Nanobody designs against a DUF2087 domain-containing protein

The target was a DUF2087 domain-containing protein from Micrococcales.

Target sequence: MDRARSSDPTGVGDPAPATPPASVARFFRHGTLPVMPRRLADRDRVLAYVASRTLPVDDPVGERALTLRLAELTRDPVGLRRALVDAGLVTRTRDGAEYWRTRVTEFDAL

Starting nanobody, numbered sequentially along the chain: DVQLVESGGGLVQPGGSLRLSCAASESIASIKILAWYRQGPGEQRELVAVIISSGSIHYADSVKGRFTISRDNAKNMVYLLMSNLRPEDTAVYYCNRNFRRPWGQGTQVTVSS

Structure prediction before any mutation:
Amino acid sequence: MDRARSSDPTGVGDPAPATPPASVARFFRHGTLPVMPRRLADRDRVLAYVASRTLPVDDPVGERALTLRLAELTRDPVGLRRALVDAGLVTRTRDGAEYWRTRVTEFDAL
Amino acid sequence: DVQLVESGGGLVQPGGSLRLSCAASESIASIKILAWYRQGPGEQRELVAVIISSGSIHYADSVKGRFTISRDNAKNMVYLLMSNLRPEDTAVYYCNRNFRRPWGQGTQVTVSS
């Protein structure tokens, strides 16, 4: 197996790093988000990071899979999932079966 | 990388119809998200319609009921059928894999009397 074949990530659409960047790091404790920031600008930036951390730009994700990924970041994954949709970072099918990104963020590798 | 080339734009009167085509340079069968976007002068590019490999479709509210996206994997084509066109639909239309660079040149749609 050469280095570029079956084990490489695609590159575009890779999730944001698990270690939160400095711009949002203060809101995370031990890799999780204990409470949503109160200030709207901070909330938007944290949600942008969460979107890029959990949903690739070019891959739809099922509801169960997304909720499991969000559960790595919060004790309220359903609430965080709703916040992503409400913020316009993610949309879903009418029946809620599939979720996908509707915006790029500063945390995406474009 | 797959190249997507848009065509079928033109000048139409309000209430008219156009069908945009998007030809892929290679198979689209494995591409999970295909979408049409549009960009008016001085505006940000906005999502118009999305078709997912599962067959699920999403439309922007501004075009629901008037536009239809479809894909033909055998021909490596994506289509956007636009009906009941309004001047507000005037834009350069782009086909893409959900914000993936590089973008094509797009196809101009102008709705004017």
């Amino acid at each position: 197996m050469d280095r570029a074949r079956s084990s490489d990530p695609t590159g575009v659409g890779d999730p944001a790093p698990a270690t939160p960047p400095a711009s949002v790091a203060r809101f995370f404790r031990h890799g999780t988000l204990p409470v949503m920031p109160r200030r709207l600008a901070d909330r938007d930036r944290v949600l942008a990071y969460v979107a890029s951390r959990t949903l690739p730009v070019d891959d739809p994700v099922g509801e169960r899979a997304l909720t499991l990924r969000l559960a790595e970041l919060t004790r309220d994954p359903v609430g965080l999932r709703r916040a992503l949709v409400d913020a316009g970072l993610v949309t879903r099918t009418r029946d809620g079966a599939e979720y996908w990104r509707t915006r790029v963020t500063e945390f995406d590798a474009l | 990388d797959v190249q997507l080339v848009e065509s079928g734009g033109g000048l139409v009167q309000p209430g008219g119809s156009l069908r945009l085509s998007c030809a892929a340079s290679e198979s689209i069968a494995s591409i999970k998200i295909l979408a049409w976007y549009r960009q008016g002068p001085g505006e940000q590019r906005e999502l118009v319609a999305v078709i997912i490999s599962s067959g699920s479709i999403h439309y922007a509210d501004s075009v629901k009921g008037r536009f239809t996206i479809s894909r033909d994997n055998a021909k490596n084509m994506v289509y956007l059928l636009m009906s009941n066109l309004r001047p507000e639909d005037t834009a350069v239309y782009y086909c893409n894999r959900n914000f993936r660079r590089p973008w094509g040149q797009g196809t101009q749609v102008t709705v004017s009397s």

Nothing was tested at the bench, so every structure and every effect on binding below is a computed prediction.

1. For the design changing Ile52 to Pro in the binder's CDR2, predicted affinity fell relative to the parent, the best design so far (here the starting nanobody). Neither could be placed on the target with confidence, so contacts offered no explanation. Proline restricts the backbone and removes its amide hydrogen, which may have disturbed the loop.

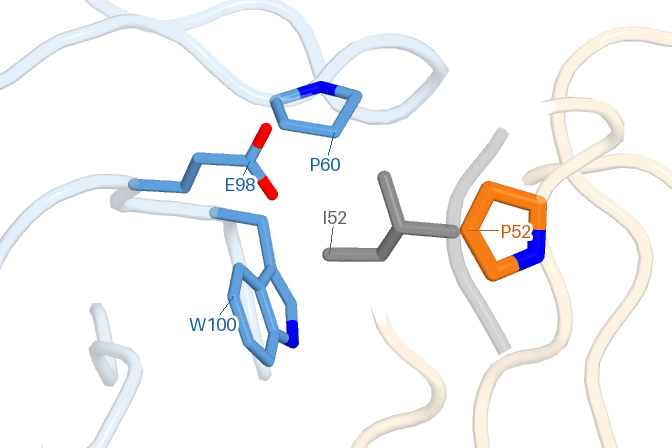
Ile52 to Pro, with the old side chain in gray, the new one in orange, and target residues Pro60, Glu98 and Trp100 in blue. In every panel, a dashed line is a polar contact in that particular model; the text counts only contacts that most of the models share.

2. Modelling Ile33 to Leu, in the binder's CDR1, suggested essentially unchanged binding. The pose was uncertain before and after. Leucine keeps the size and hydrophobic character of isoleucine and only moves the branch point, a plausible reason for the tolerance. The parent was retained.

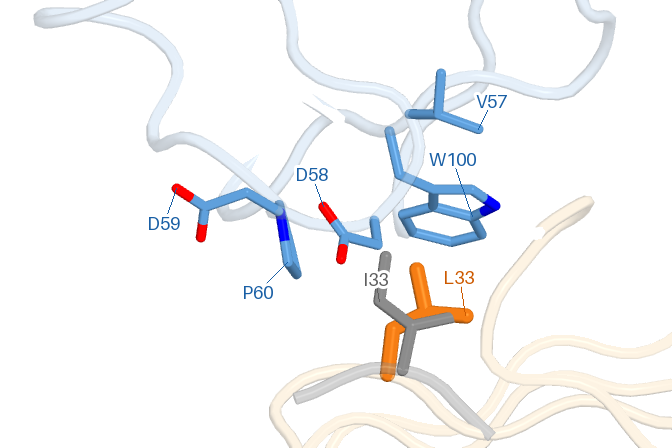
Ile33 to Leu, shown with target residues Val57, Asp58, Asp59, Pro60 and Trp100.

3. According to the model, Ile52 to Tyr in the binder's CDR2 probably lowered affinity. Tyrosine brought an aromatic ring tipped with a hydroxyl, which is costly to bury without a hydrogen-bond partner. With no dependable pose, the cause remained open.

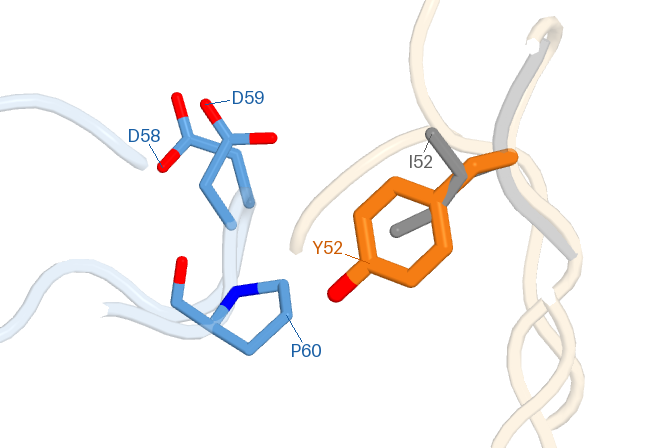
Ile52 to Tyr near target Asp58, Asp59 and Pro60, with the old binder laid onto the new pose.

4. The edit modelled next, Ser56 to Leu in the binder's CDR2, appeared to impair binding. It traded a small hydrogen-bonding side chain for a larger, nonpolar one. Either change could have mattered, but no reliable contacts were available to tell them apart.

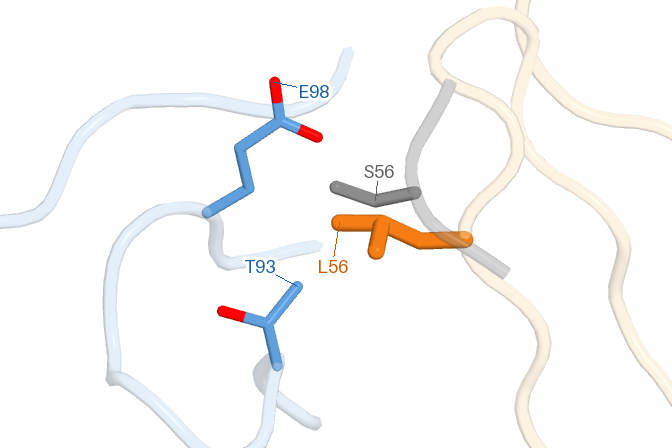
Ser56 to Leu beside target Thr93 and Glu98.

5. With Asn98 to Thr in its CDR3, the binder was predicted to bind much like the parent. Neither design docked convincingly. Both side chains are small and able to form hydrogen bonds, which may have made the exchange neutral, and it was not carried forward.

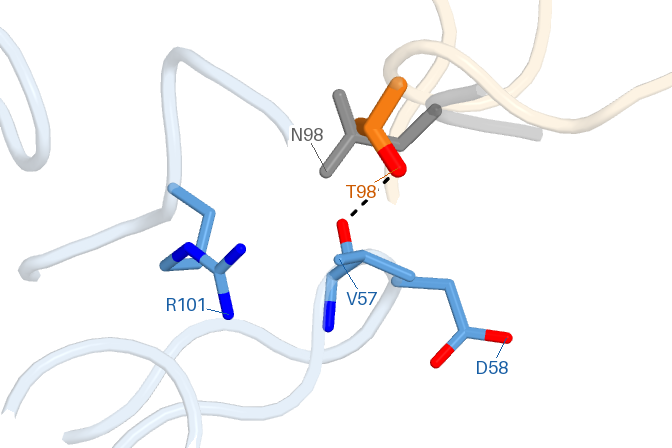
Asn98 to Thr, drawn with target Val57, Asp58 and Arg101.

6. For Ser54 to Arg in the binder's CDR2, computed affinity stayed about level. The parent had no trustworthy contacts to compare, while the new arginine formed a salt bridge with target Asp95. Exposed charge pairs compete with water and often add little, as may have happened here. The parent kept its serine.

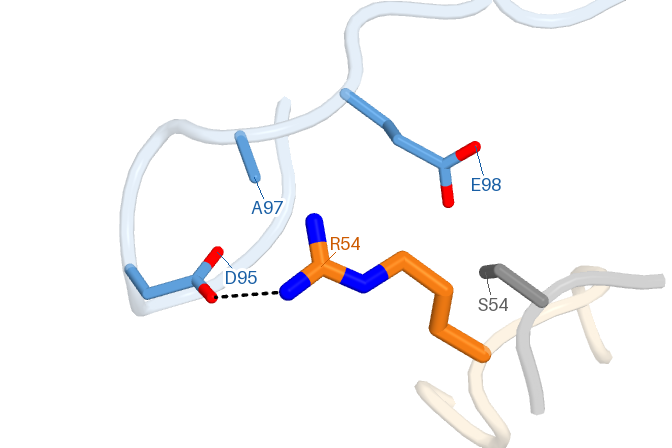
Ser54 to Arg near target Asp95, Ala97 and Glu98.

7. The calculation for Ile33 to Thr, in the binder's CDR1, suggested poorer binding. The placement on the target stayed uncertain. Threonine branches where isoleucine does but is shorter and polar, so, given that leucine had been tolerated, the loss of hydrophobic surface was a reasonable suspect.

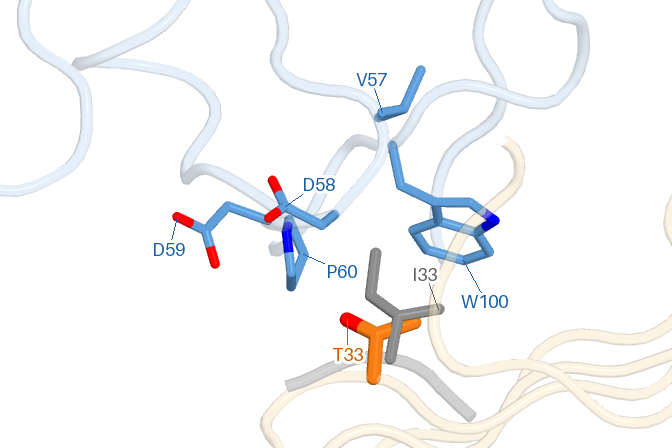
Ile33 to Thr with the target's Val57 to Pro60 stretch and Trp100.

8. By the model's estimate, Asn98 to Trp in the binder's CDR3 probably reduced affinity. No credible pose emerged to show why. Since the small threonine had been accepted, the large indole ring may simply have needed more room than this position offered.

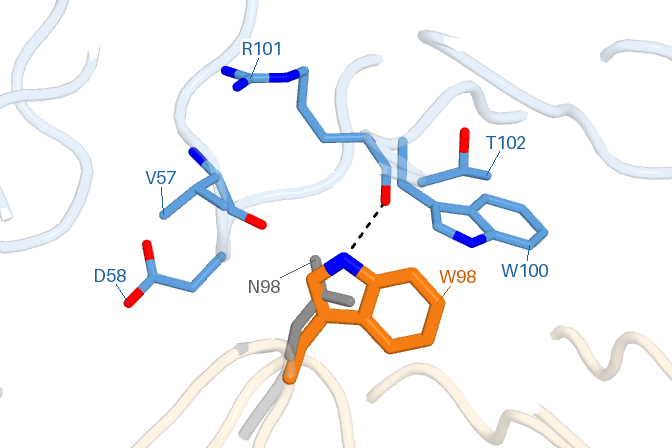
Asn98 to Trp among target Val57, Asp58, Trp100, Arg101 and Thr102.

9. Here the modelled edit was Val50 to Tyr, at the start of the binder's CDR2, and it appeared to weaken binding. A compact nonpolar side chain became a long, partly polar aromatic one. Crowding was conceivable, although the uncertain poses could not confirm it.

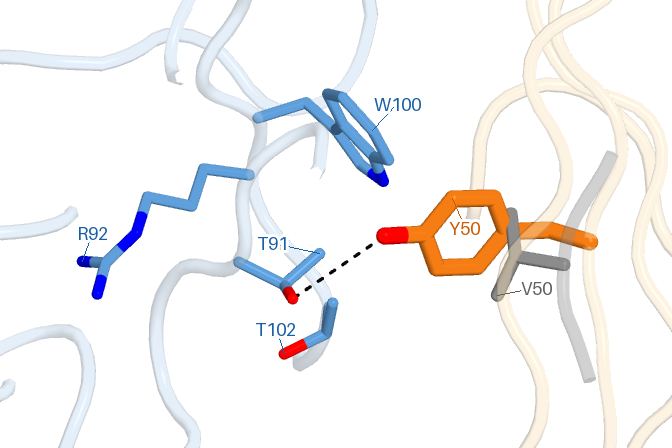
Val50 to Tyr near target Thr91, Arg92, Trp100 and Thr102.

10. Changing Ile33 to Tyr in CDR1 left the nanobody a weaker predicted binder. Its contacts were again unresolved. With leucine tolerated and both a smaller and a larger hydroxyl-bearing residue disfavored, the position seemed sensitive to size, polarity or both.

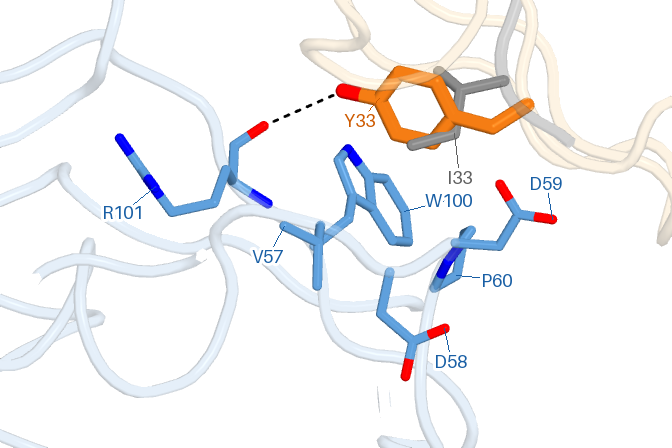
Ile33 to Tyr, shown with target Val57 through Pro60, Trp100 and Arg101.

11. For Ile33 to Asn in the binder's CDR1, predicted affinity dropped below the parent's. Neither pose was reliable, but the chemistry was informative. Asparagine resembles leucine in shape while ending in a polar amide, so polarity looked like a liability even without added bulk.

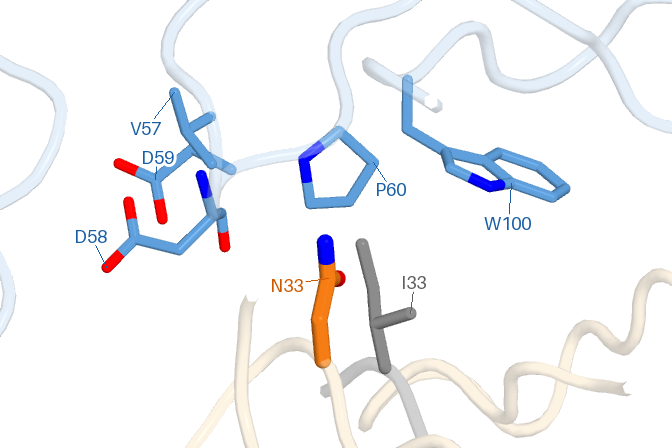
Ile33 to Asn beside target Val57, Asp58, Asp59, Pro60 and Trp100.

12. Modelling Ile33 to Gln in the binder's CDR1 pointed to poorer binding. Giving the amide one more carbon of reach did not help, and the docking remained doubtful. Taken together, the edits at this position implied a preference for a medium-sized aliphatic side chain.

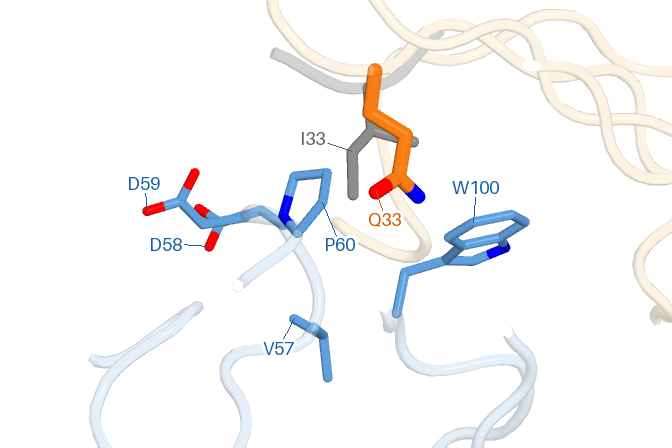
Ile33 to Gln with target residues Val57 through Pro60 and Trp100.

13. In the model, Ile52 to Gly in the binder's CDR2 probably lowered affinity. Glycine removes the side chain and loosens the backbone, so lost hydrophobic surface or a floppier loop could have been responsible. No firm contacts settled the matter, and the starting nanobody remained the parent.

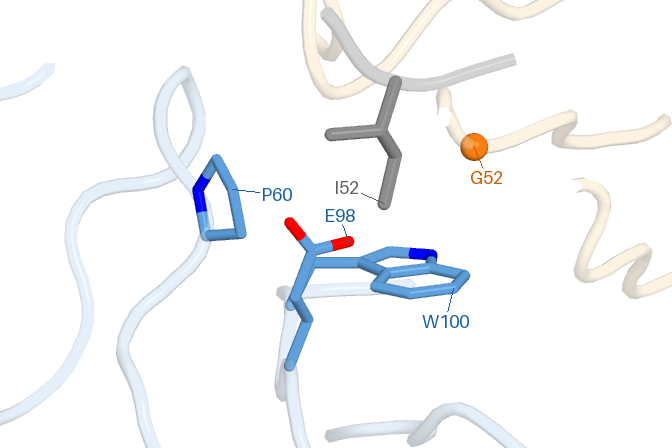
Ile52 to Gly near target Pro60, Glu98 and Trp100.

14. The edit modelled in this design, Phe99 to Leu in the binder's CDR3, appeared to enhance binding. Where the parent could not be placed reliably, this design took up a defined pose, with Leu99 resting against target Thr102, Arg103 and Val104. These residues form a loop just after a strand and offer methyl groups and the aliphatic stem of an arginine. A smaller, more flexible leucine may have fitted that surface better than a rigid ring. This design became the parent.

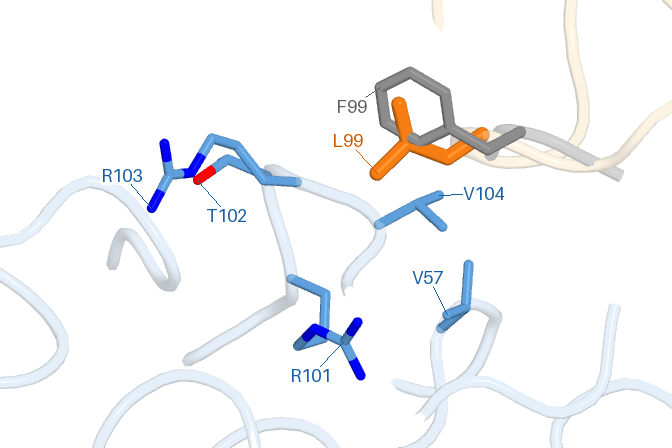
Phe99 to Leu, drawn with target Val57, Arg101, Thr102, Arg103 and Val104.

15. With Asn98 to His in its CDR3, the new parent turned into a weaker predicted binder. Asn98 had hydrogen-bonded to the backbone of target Val57 and Arg101, whereas the histidine design could no longer be docked with confidence. Backbone partners leave little freedom in distance or angle, and a ring probably could not take the amide's place. That reading fitted the earlier loss with tryptophan and the tolerance of small, polar threonine, though both were tried before a pose was established.

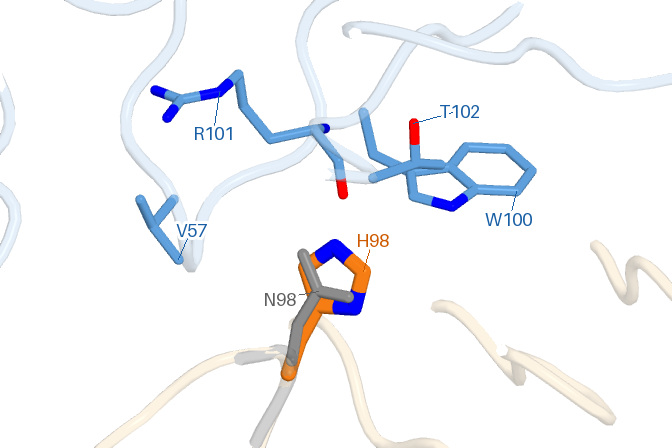
Asn98 to His, laid onto the earlier design's pose, with target Val57, Trp100, Arg101 and Thr102.

16. For Lys32 to Phe in the binder's CDR1, predicted affinity fell steeply. Lys32 had lain against target Asp59 and Pro60 and formed a salt bridge with Asp59. With phenylalanine, the pose became unreliable. Lysine suits this acidic loop because its carbon chain can pack while its tip pairs with a carboxylate. An uncharged ring cannot make that pair, which likely contributed to the large loss.

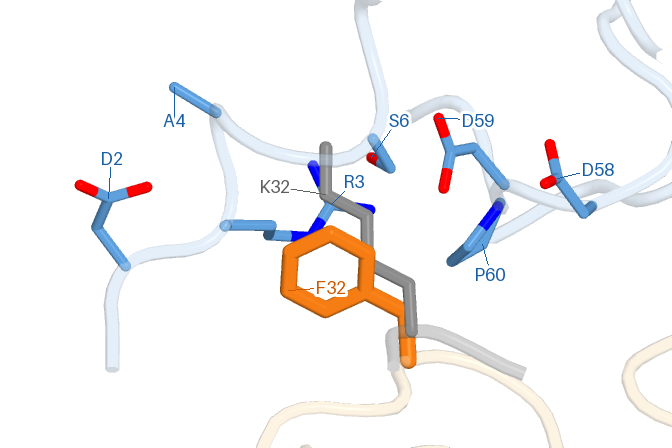
Lys32 to Phe, shown with target Asp58, Asp59 and Pro60 and the N-terminal Asp2, Arg3, Ala4 and Ser6.

17. The calculation for His58 to Trp, in the binder's CDR2, suggested better binding. His58 had touched target Trp100, and the tryptophan kept that contact while also reaching Thr91. Both target residues lie in strands, and the broader ring presumably covered more of their surface. The binder's Ser56 lost its hydrogen bond to target Glu98, but the added packing apparently outweighed this. The design, carrying Leu99 and Trp58, became the parent.

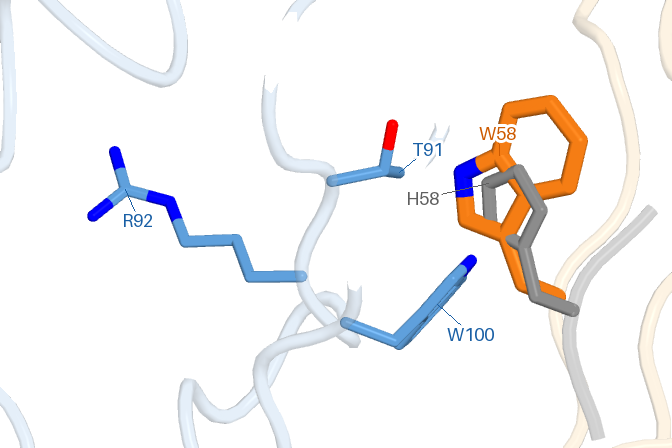
His58 to Trp with target Thr91, Arg92 and Trp100.

18. According to the model, Ile52 to Phe in the binder's CDR2 probably boosted affinity by a large margin, and the edit was kept. Phe52 met the same target residues as the isoleucine, namely Pro60, Glu98 and Trp100. Elsewhere, the binder's Ser56 regained its hydrogen bond to Glu98 and packed against it, while Trp58 also reached target Thr93. The nonpolar ring may have filled the space by the proline and tryptophan more fully, helping CDR2 to settle. Proline and glycine could not offer such a surface. The similar tyrosine had been disfavored, but it was tried in the starting nanobody, so either its hydroxyl or the different parent could account for the contrast.

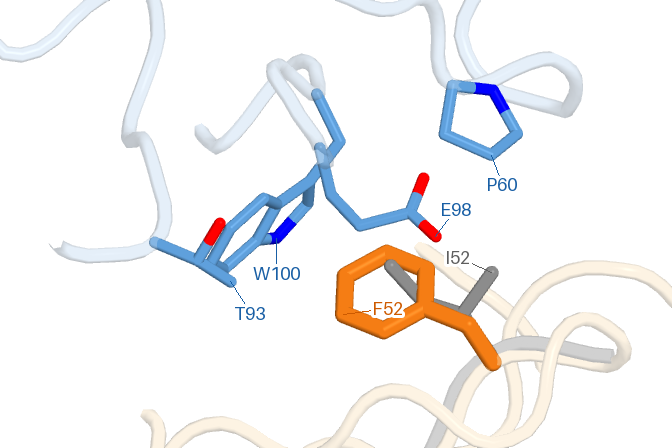
Ile52 to Phe with target Pro60, Thr93, Glu98 and Trp100, the old binder laid onto the new pose.

The best design overall combined Phe99 to Leu, His58 to Trp and Ile52 to Phe. It had a confidently modelled interface and was predicted to bind far better than the starting nanobody.

Final sequence: DVQLVESGGGLVQPGGSLRLSCAASESIASIKILAWYRQGPGEQRELVAVIFSSGSIWYADSVKGRFTISRDNAKNMVYLLMSNLRPEDTAVYYCNRNLRRPWGQGTQVTVSS

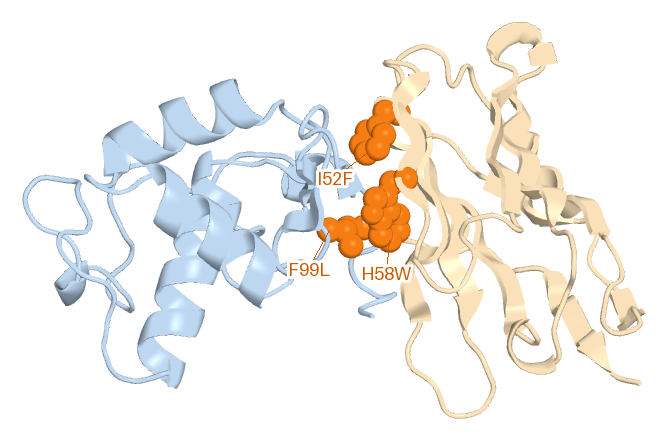
The whole final complex, with the target in pale blue, the binder in pale orange and the side chains that differ from the start as orange spheres.

The predictions favored a hydrophobic cluster around target Trp100, built from the binder's Ile33, framework Leu47, Val50, Phe52 and Trp58. Ile33 and Phe52 also covered target Pro60, and Trp58 extended to Thr91 and Thr93. Position 33 preferred a medium aliphatic side chain, 52 a nonpolar ring and 58 a broad aromatic one. A second patch, target Val57 and Arg101 through Val104, favored leucine over phenylalanine at binder position 99.

Around this packing, the modelled interface relied on matched polar groups. The binder's Lys32 and Arg100 paired with target Asp59 and Asp58 respectively, although Arg100 was never varied. Ser54 and Ser56 hydrogen-bonded to target Glu98, and Asn98 to the target backbone. The predictions thus favored a positive charge at binder position 32 and small polar side chains at 56 and 98, with no gain from arginine at 54.

They argued against phenylalanine at binder position 32 and rings at 98. On the less certain evidence of designs without a settled pose, they also disfavored polar residues at 33, tyrosine at 50, proline, glycine or tyrosine at 52, and leucine at 56.